Interviewer: The target is an Enterococcus PTS EIIA type-4 domain-containing protein: MKTGILLVSHSNLANGMKTATEFVAGEQKHFYAIGLDSSGIETFKKNLLLTLKQLENEVTNLIIICDIPSGSPGANALVLANETSLPTKVISGMNLALILELVLMRELKELDTLVADAINSAIASISILNLEDERENEDDCF

The starting binder is a nanobody, numbered sequentially along its chain: QVQLQESGGGLVQAGGSLRLSCAASGNIGLLIMWGWYRQAPGKEREFVAAILWFGAKAYADSVKGRFTISRDNAKNTVYLQMNSLKPEDTAVYYCASNRGTYWGQGTQVTVSS

In silico complex, binder last:
């Protein structure tokens, strides 16, 4: 089973997250990012369709991560992915811990478990940091 | 440039417990994922458990509920607590990092009936 991961966002957010992910984890296969920018929605849709067609040839499952709920990138990704043969999960909310778990553990867990665990990790990663906790974790900080 | 060293293997009776350790040294700032794999005689190496540096974990179905992976951040050491051991768990256990970029030498676990 091969799971593709597609990041979609307003502007360069998706590309920035892909770059940050690959800086930490190294280059990742079947891992793409598409942003909606000043080139407009039709260019975004075209790039999205081309990427989805490529993924159909590479993977058996798809995870799409969009930046915010009810935004154009996520809405268009939902519609176009539904027109493919790929079983697809769409997650709203772009978070580096989420993406890293999905990318690094996608071959180690079943899809439903992977997605549920990664969402829980993402929520847990959003926290208030304080000086005492940072000193205790200093040797483990990335 | 990362070295992984396993320890804690041995002979144990069915139903018993063992704790494996994997100590990492060298350029450990590059390690984001640790895993345990095992290979029984005549079989292919199989996944057992993995942990990411922020604590996310994965387990093979065959060991869920019996094995626990954990990490000691201060010691740069990853553990595999193996409880309720079965003869089927007999294998050489390998520590690996970053999806098998680095491998340890392996430690033998033998579970007698």
């Amino acid at each position: 089973m091969k799971t593709g991961i597609l990041l979609v966002s307003h502007s360069n957010l998706a590309n920035g997250m892909k770059t940050a992910t690959e800086f930490v984890a190294g280059e990742q296969k079947h891992f793409y990012a598409i942003g909606l920018d000043s080139s407009g929605i039709e260019t975004f849709k075209k790039n999205l369709l081309l990427t989805l067609k490529q993924l159909e040839n590479e993977v058996t499952n798809l995870i799409i991560i969009c930046d915010i709920p009810s935004g154009s990138p996520g809405a268009n990704a939902l519609v176009l992915a539904n027109e493919t043969s790929l079983p697809t999960k769409v997650i709203s909310g772009m978070n580096l811990a989420l993406i890293l778990e999905l990318v690094l553990m996608r071959e180690l867990k079943e899809l439903d478990t992977l997605v549920a665990d990664a969402i829980n990790s993402a929520i847990a990663s959003i926290s208030i940091l304080n000086l005492e906790d940072e000193r205790e974790n200093e040797d483990d900080c990335f | 440039q990362v070295q992984l060293q396993e320890s804690g293997g041995g002979l144990v009776q069915a139903g018993g417990s063992l704790r494996l350790s994997c100590a990492a040294s060298g350029n450990i700032g590059l390690l984001i994922m640790w895993g345990w794999y095992r290979q029984a005689p005549g079989k292919e190496r199989e996944f057992v458990a993995a942990i990411l540096w922020f604590g996310a974990k994965a387990y093979a179905d065959s060991v869920k509920g019996r094995f626990t992976i954990s990490r000691d951040n201060a010691k740069n050491t990853v553990y595999l607590q193996m409880n309720s051991l079965k003869p089927e768990d007999t294998a050489v256990y390998y520590c690996a990092s970053n999806r098998g970029t680095y491998w340890g030498q392996g430690t033998q676990v033998t579970v007698s009936s």

What is the site like?

Designer: It is largely helical, with the target's hydrophobic Val24, Leu100, Leu104, Met105 and Leu108 alongside charged Glu101 and Lys109. Every structure and change in binding here is computed, not measured.

Interviewer: The first candidate swaps the binder's CDR2 residues Ile51 to Gly, Leu52 to Tyr and Phe54 to Asn. What happens?

Designer: Ile51 grazes target Met105, Leu52 packs against Glu101, Leu104 and Met105, and Phe54 against Ala97 and Glu101. The modelled interaction gets weaker. No reliable pose emerges, so contacts cannot explain why.

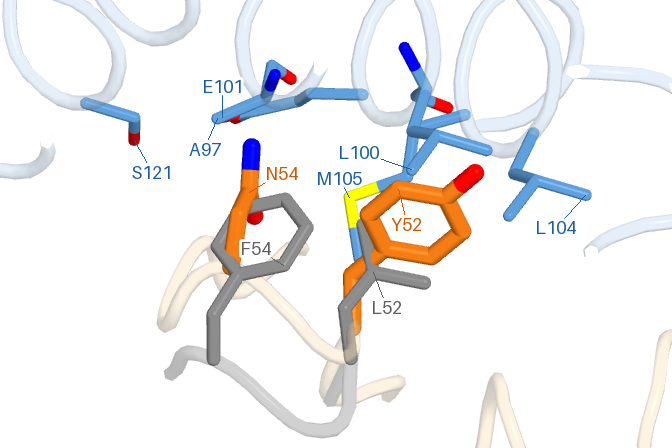
Leu52 to Tyr and Phe54 to Asn, overlaid on the earlier pose near Glu101 and Leu104, with old side chains gray, new ones orange and target residues blue. Each close-up shows one of several predicted models, with close polar atoms joined by dashes; the text goes by what most predictions agree on, which may be fewer bonds.

Interviewer: What about Ala56 to Ser, with Arg99 to Asn in CDR3?

Designer: Ala56 touches target Glu101. Arg99 hydrogen-bonds to Gln28 and Val103's backbone and packs on Leu104, but sits near positive Arg106. The modelled interaction strengthens, making this the baseline. Ser56 hydrogen-bonds to Glu101 and Lys109, while Asn99 makes little contact. Either the new bonds or relieved repulsion could help.

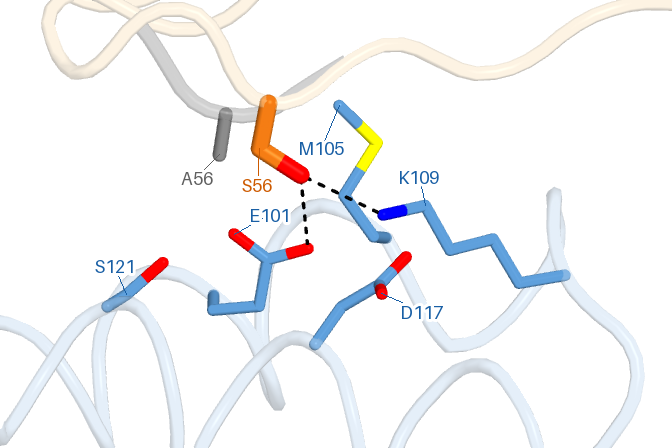
Ala56 to Ser, near target Glu101 and Lys109.

Interviewer: Trp53 to Tyr and Lys57 to Thr?

Designer: Trp53 now rests on target Phe142, and Lys57 makes a backbone hydrogen bond to Lys109. The modelled interaction is stronger, so both stay. Tyr53 has no steady contact, and Thr57 keeps the bond. Removing positive charge near Lys109 may help.

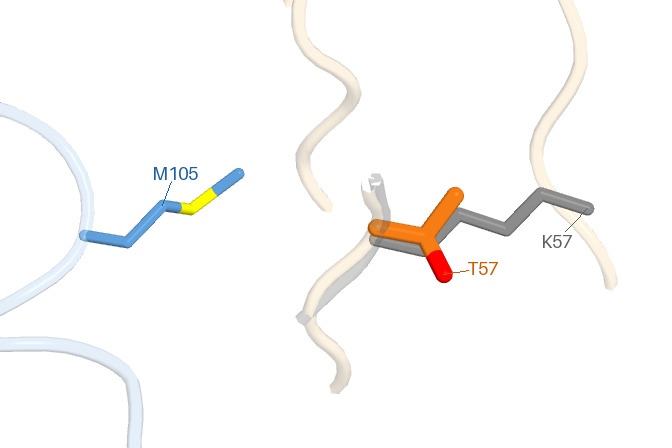
Lys57 to Thr, near target Met105.

Interviewer: Ala50 to Lys and Leu52 to Arg?

Designer: Ala50 brushes target Met105 and Leu108, while Leu52 lies against Glu101, Leu104 and Met105. The modelled interaction becomes far weaker. There is no dependable pose, but long, charged side chains plausibly suit this greasy patch poorly.

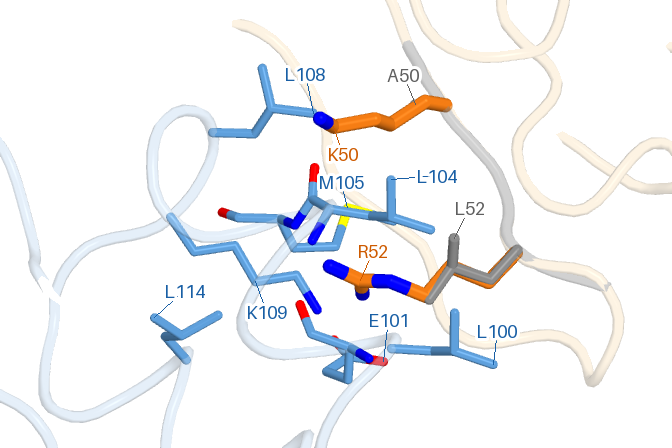
Ala50 to Lys and Leu52 to Arg, overlaid on the earlier pose near target Leu104 and Met105.

Interviewer: Tyr53 to Phe and Ala58 to Ser?

Designer: Tyr53 has no regular partner, and Ala58 sits against target Met105, Leu108 and Lys109. This weakens the modelled interaction. Phe53 reaches Asp140 and Ser58 bonds to Leu108's backbone, perhaps too little to offset lost packing on Met105 and Val24.

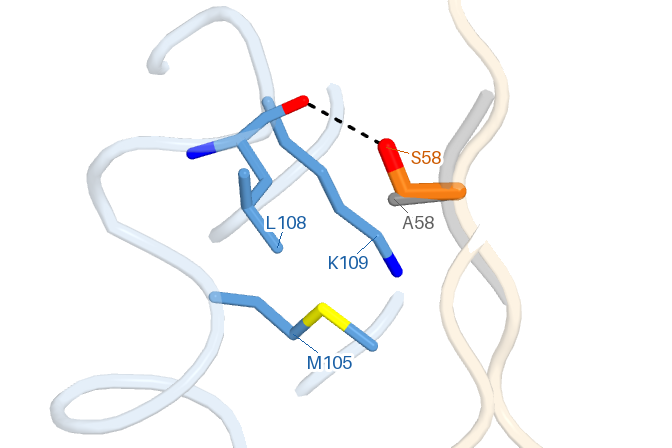
Ala58 to Ser, near target Met105, Leu108 and Lys109.

Interviewer: In CDR1, Leu31 to Val and Ile32 to Val, plus Leu52 to Met?

Designer: Leu31 makes no steady contact, Ile32 covers target Val24, Ala25, Leu100 and Leu104, and Leu52 meets Glu101, Leu104 and Met105. A stronger modelled interaction makes this the baseline. Val32 gives up only Ala25, Met52 keeps leucine's partners, and binder Met33 and Ala50 settle onto Met105. Flexible methionine may let the surfaces fit closer.

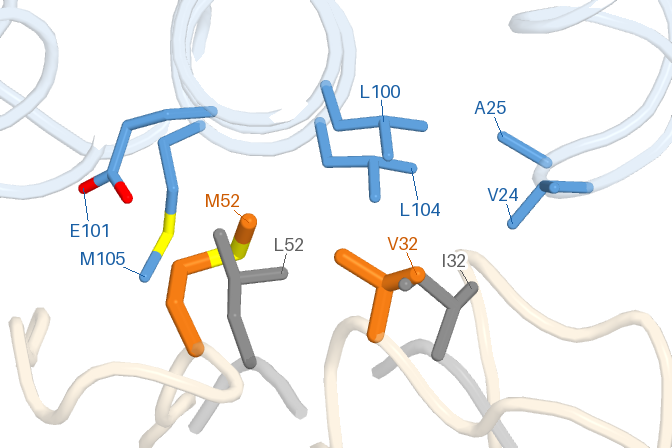
Ile32 to Val and Leu52 to Met, near target Val24, Leu104 and Met105.

Interviewer: Leu30 to Phe and Met52 to Arg?

Designer: Leu30 skims target Val24, and Met52 packs on Glu101, Leu104 and Met105. The modelled interaction weakens sharply. As with the earlier Arg52, no convincing pose appears, suggesting that Glu101 cannot compensate for burying a charge here.

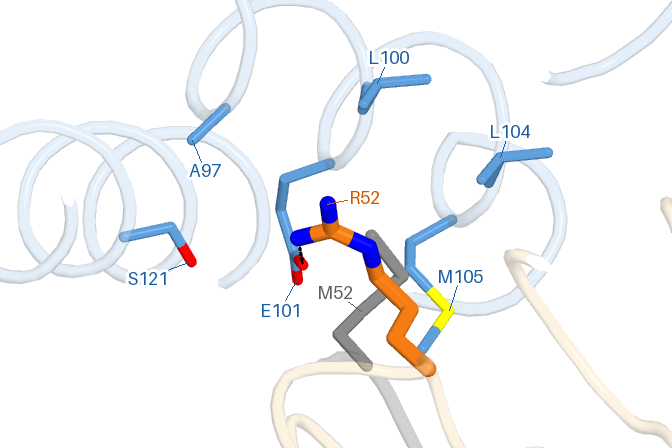
Met52 to Arg, near target Glu101, Leu104 and Met105.

Interviewer: Ser56 to Ala and Ala58 to Trp?

Designer: Ser56 bonds to target Glu101 and Lys109 and touches Asp117, while Ala58 meets Met105, Leu108 and Lys109. The result is a much weaker modelled interaction. Ala56 loses those contacts, and Trp58 reaches Thr113 but leaves Met105. The missing hydroxyl, the added bulk or both may be responsible.

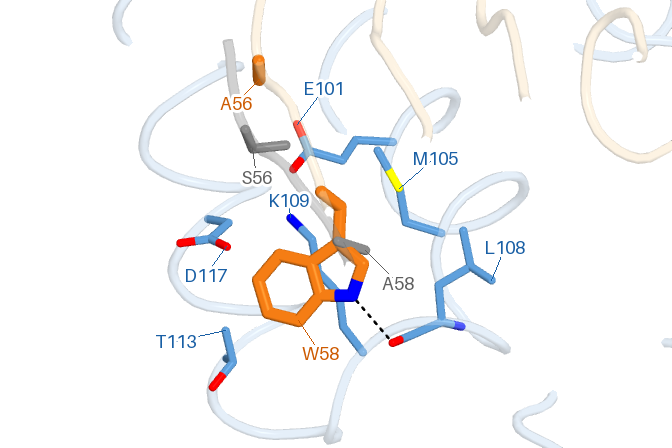
Ser56 to Ala and Ala58 to Trp, near target Glu101, Lys109 and Thr113.

Interviewer: Ser56 to Gly and Thr57 to Pro?

Designer: Ser56 has those same bonds, and Thr57 now only brushes target Met105 and Lys109. The modelled interaction ends up far weaker. Both replacements make only glancing contact. Glycine lacks the hydroxyl, and proline may distort the loop.

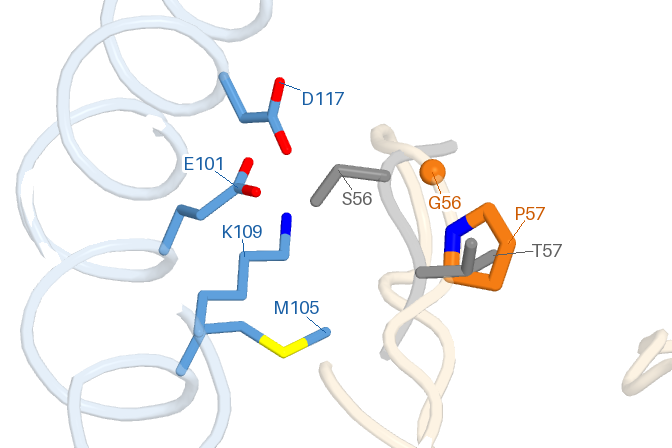
Ser56 to Gly and Thr57 to Pro, near target Glu101 and Lys109.

Interviewer: Val32 to Ser and Phe54 to Ser?

Designer: Val32 contacts target Val24, Leu100 and Leu104, while Phe54 spans Ala97, Ser121, Ala124 and Ser125. The modelled interaction gets weaker. Both serines hardly reach the target, probably leaving hydrophobic surface uncovered.

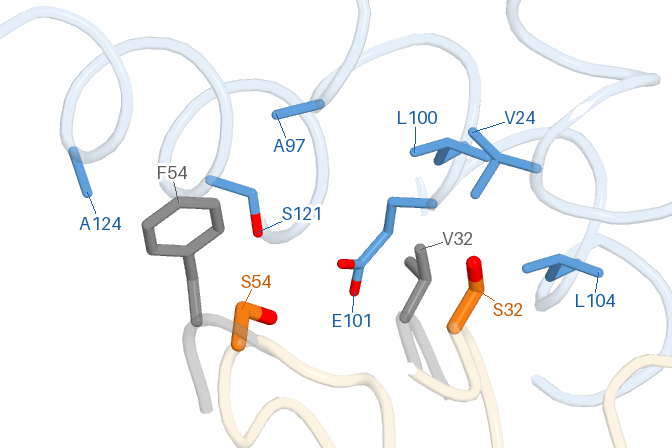
Val32 to Ser and Phe54 to Ser, near target Val24, Ala97 and Ser121.

Interviewer: Val32 to Leu and Ala50 to Tyr?

Designer: Val32 sits on that same patch, and Ala50 on target Met105. Here the modelled interaction is much weaker. Leu32 adds Ala25 and Tyr50 adds Leu108, yet binder Ser56 leaves Asp117. Crowding is possible, though the contacts don't establish it.

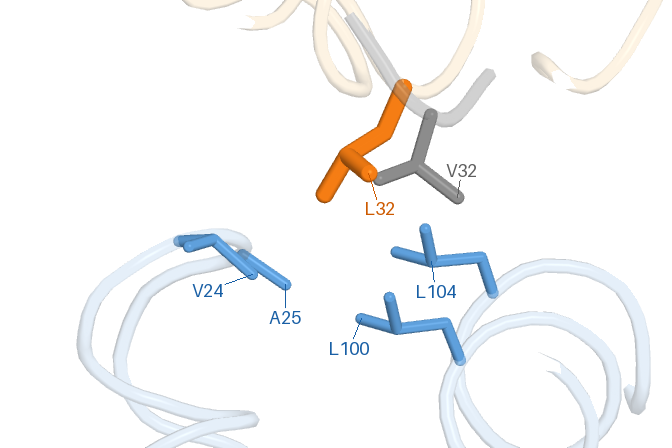
Val32 to Leu, near target Val24, Ala25 and Leu104.

Interviewer: Phe54 to Tyr, Ser56 to Gly and Ala58 to Val?

Designer: Phe54 covers the target's Ala97 patch, Ser56 bonds to Glu101 and Lys109, and Ala58 meets Met105, Leu108 and Lys109. The modelled interaction weakens. Val58 keeps its partners, Tyr54 trades packing for a Glu101 hydrogen bond, and Gly56 loses its bonds, a likely cost.

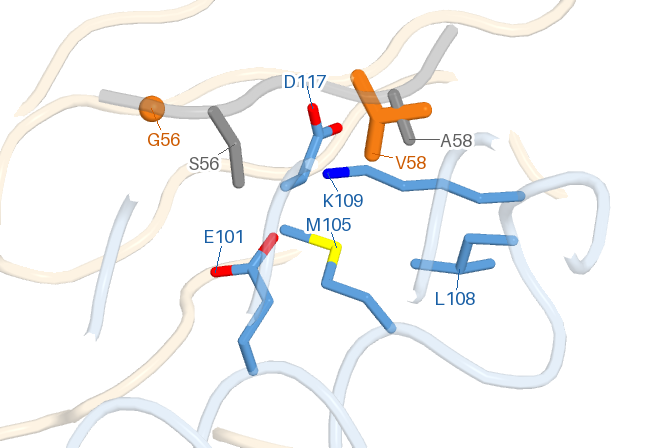
Ser56 to Gly and Ala58 to Val, near target Glu101, Met105 and Lys109.

Interviewer: Leu30 to Asn, Trp34 to Ile and Phe54 to Trp?

Designer: Leu30 grazes target Val24, Trp34 lacks steady contact, and Phe54 covers the Ala97 patch. The modelled interaction grows stronger, and all are kept. The pose shifts: Asn30 bonds to Phe23's backbone, Ile34 meets Phe142, and Trp54 packs on Ala97 and Leu100 while bonding to Glu101 and Ser121. Any of these could contribute.

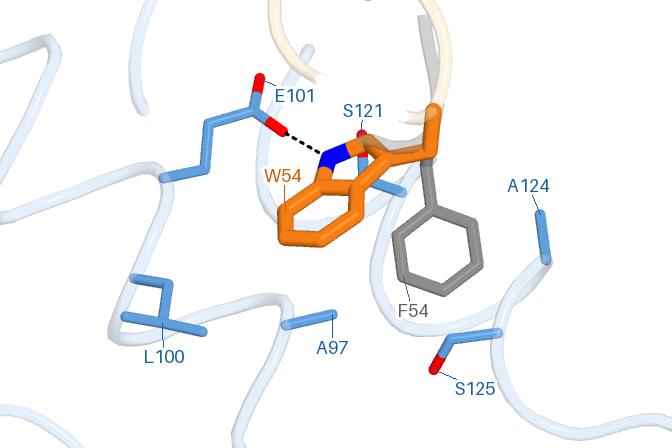
Phe54 to Trp, near target Ala97, Glu101 and Ser121.

Interviewer: Gly29 to Phe, Ala50 to Leu and Met52 to Asp?

Designer: Gly29 has no steady partner, Ala50 brushes target Met105 and Leu108, and Met52 rests on Glu101 and Met105. The modelled interaction turns far weaker. Phe29 finds no partner, Leu50 packs on Met105, and Asp52 sits near negative Glu101, probably repelling it. Binder Asn30 also loses its contacts.

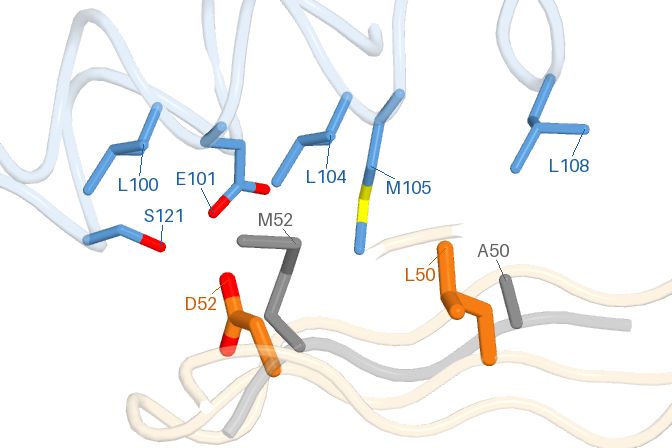
Ala50 to Leu and Met52 to Asp, near target Glu101 and Met105.

Interviewer: Val32 to Asp, with the binder's Thr101 to Ser?

Designer: Val32 packs on target Val24, and Thr101 grazes Ala25. A weaker modelled interaction follows. Ser101 changes little, while Asp32 barely reaches Val24, Leu100 and Leu104, likely poor neighbours for a charge.

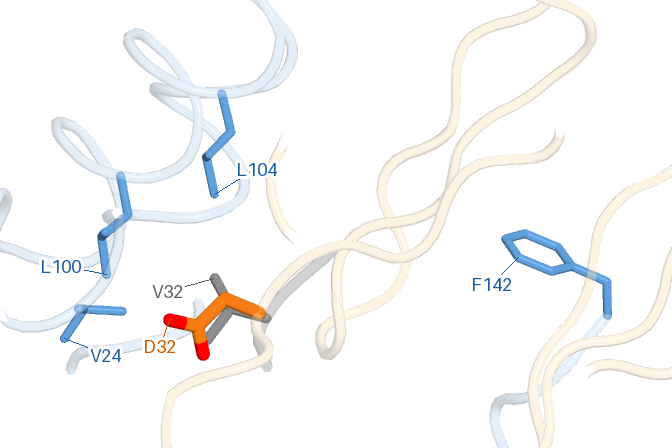
Val32 to Asp, near target Val24, Leu100 and Leu104.

Interviewer: Met33 to Gln and Trp54 to Leu?

Designer: Met33 lies against target Leu104, Met105 and Leu108. Trp54 packs on Ala97 and Leu100 and bonds to Glu101 and Ser121. The modelled interaction gets stronger, giving a new baseline. Gln33 bonds to Leu104's backbone, Leu54 touches only Ser121, and binder Met52 gains Leu100 and Leu104. The new bond and repacking may outweigh tryptophan's lost contacts.

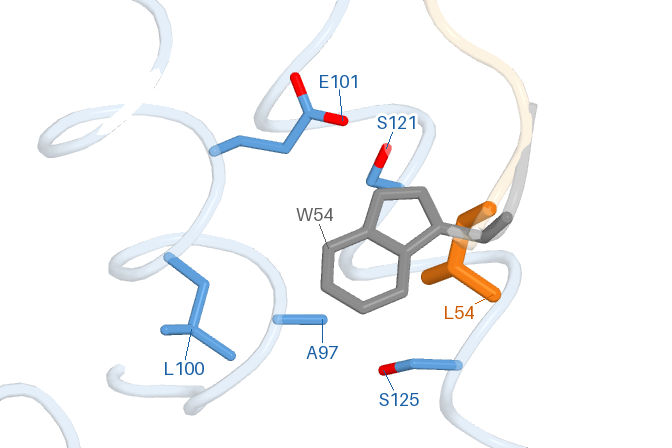
Trp54 to Leu, near target Leu100, Glu101 and Ser121.

Interviewer: Ile28 to Trp and Asn99 to Tyr?

Designer: Ile28 skims target Phe142, and Asn99 now packs on Leu104 and bonds to its backbone. The modelled interaction weakens greatly. Trp28 finds no steady partner, Tyr99 trades Leu104 for Leu108, and binder Asn30 loses Phe23. The lost backbone bonds may explain it.

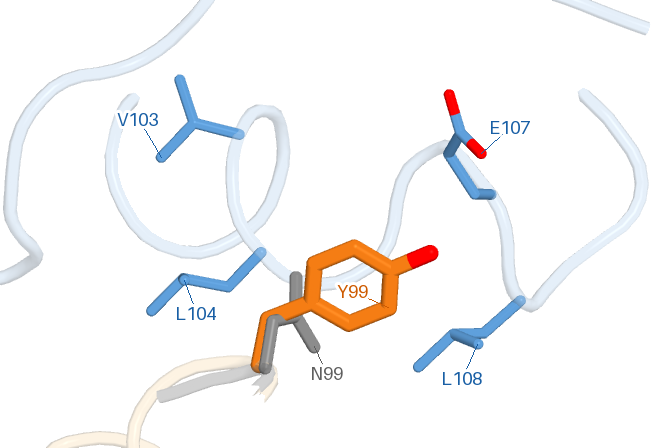
Asn99 to Tyr, near target Leu104 and Leu108.

Interviewer: Which design comes out best?

Designer: The baseline that adds Gln33 and Leu54, with a confident predicted interface and a far stronger modelled interaction than the start: QVQLQESGGGLVQAGGSLRLSCAASGNIGNVVQIGWYRQAPGKEREFVAAIMYLGSTAYADSVKGRFTISRDNAKNTVYLQMNSLKPEDTAVYYCASNNGTYWGQGTQVTVSS

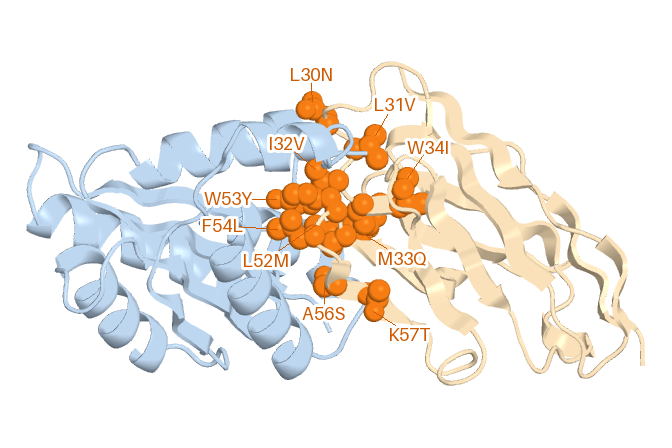
The final complex, target pale blue and binder pale orange, with side chains that differ from the start as orange spheres.

Interviewer: What does this target want from a binder?

Designer: The swaps come in groups, so individual preferences are inferred. The predictions favor a hydrophobic centre: binder Met52 against target Leu100, Leu104 and Met105, Val32 against Val24, Phe47 against Leu108, and a nonpolar residue such as leucine at 54. Binder Val31, Ile34 and Tyr53 pack on target Phe142.

Around that, they favor neutral hydrogen-bonding side chains: binder Ser56 for target Glu101, Asn30 for Phe23's backbone, and Gln33 and Asn99 for Leu104's backbone. They disfavor charge at binder positions 32 and 52, anything larger than alanine at 50 or 58, and losing the hydroxyl at 56.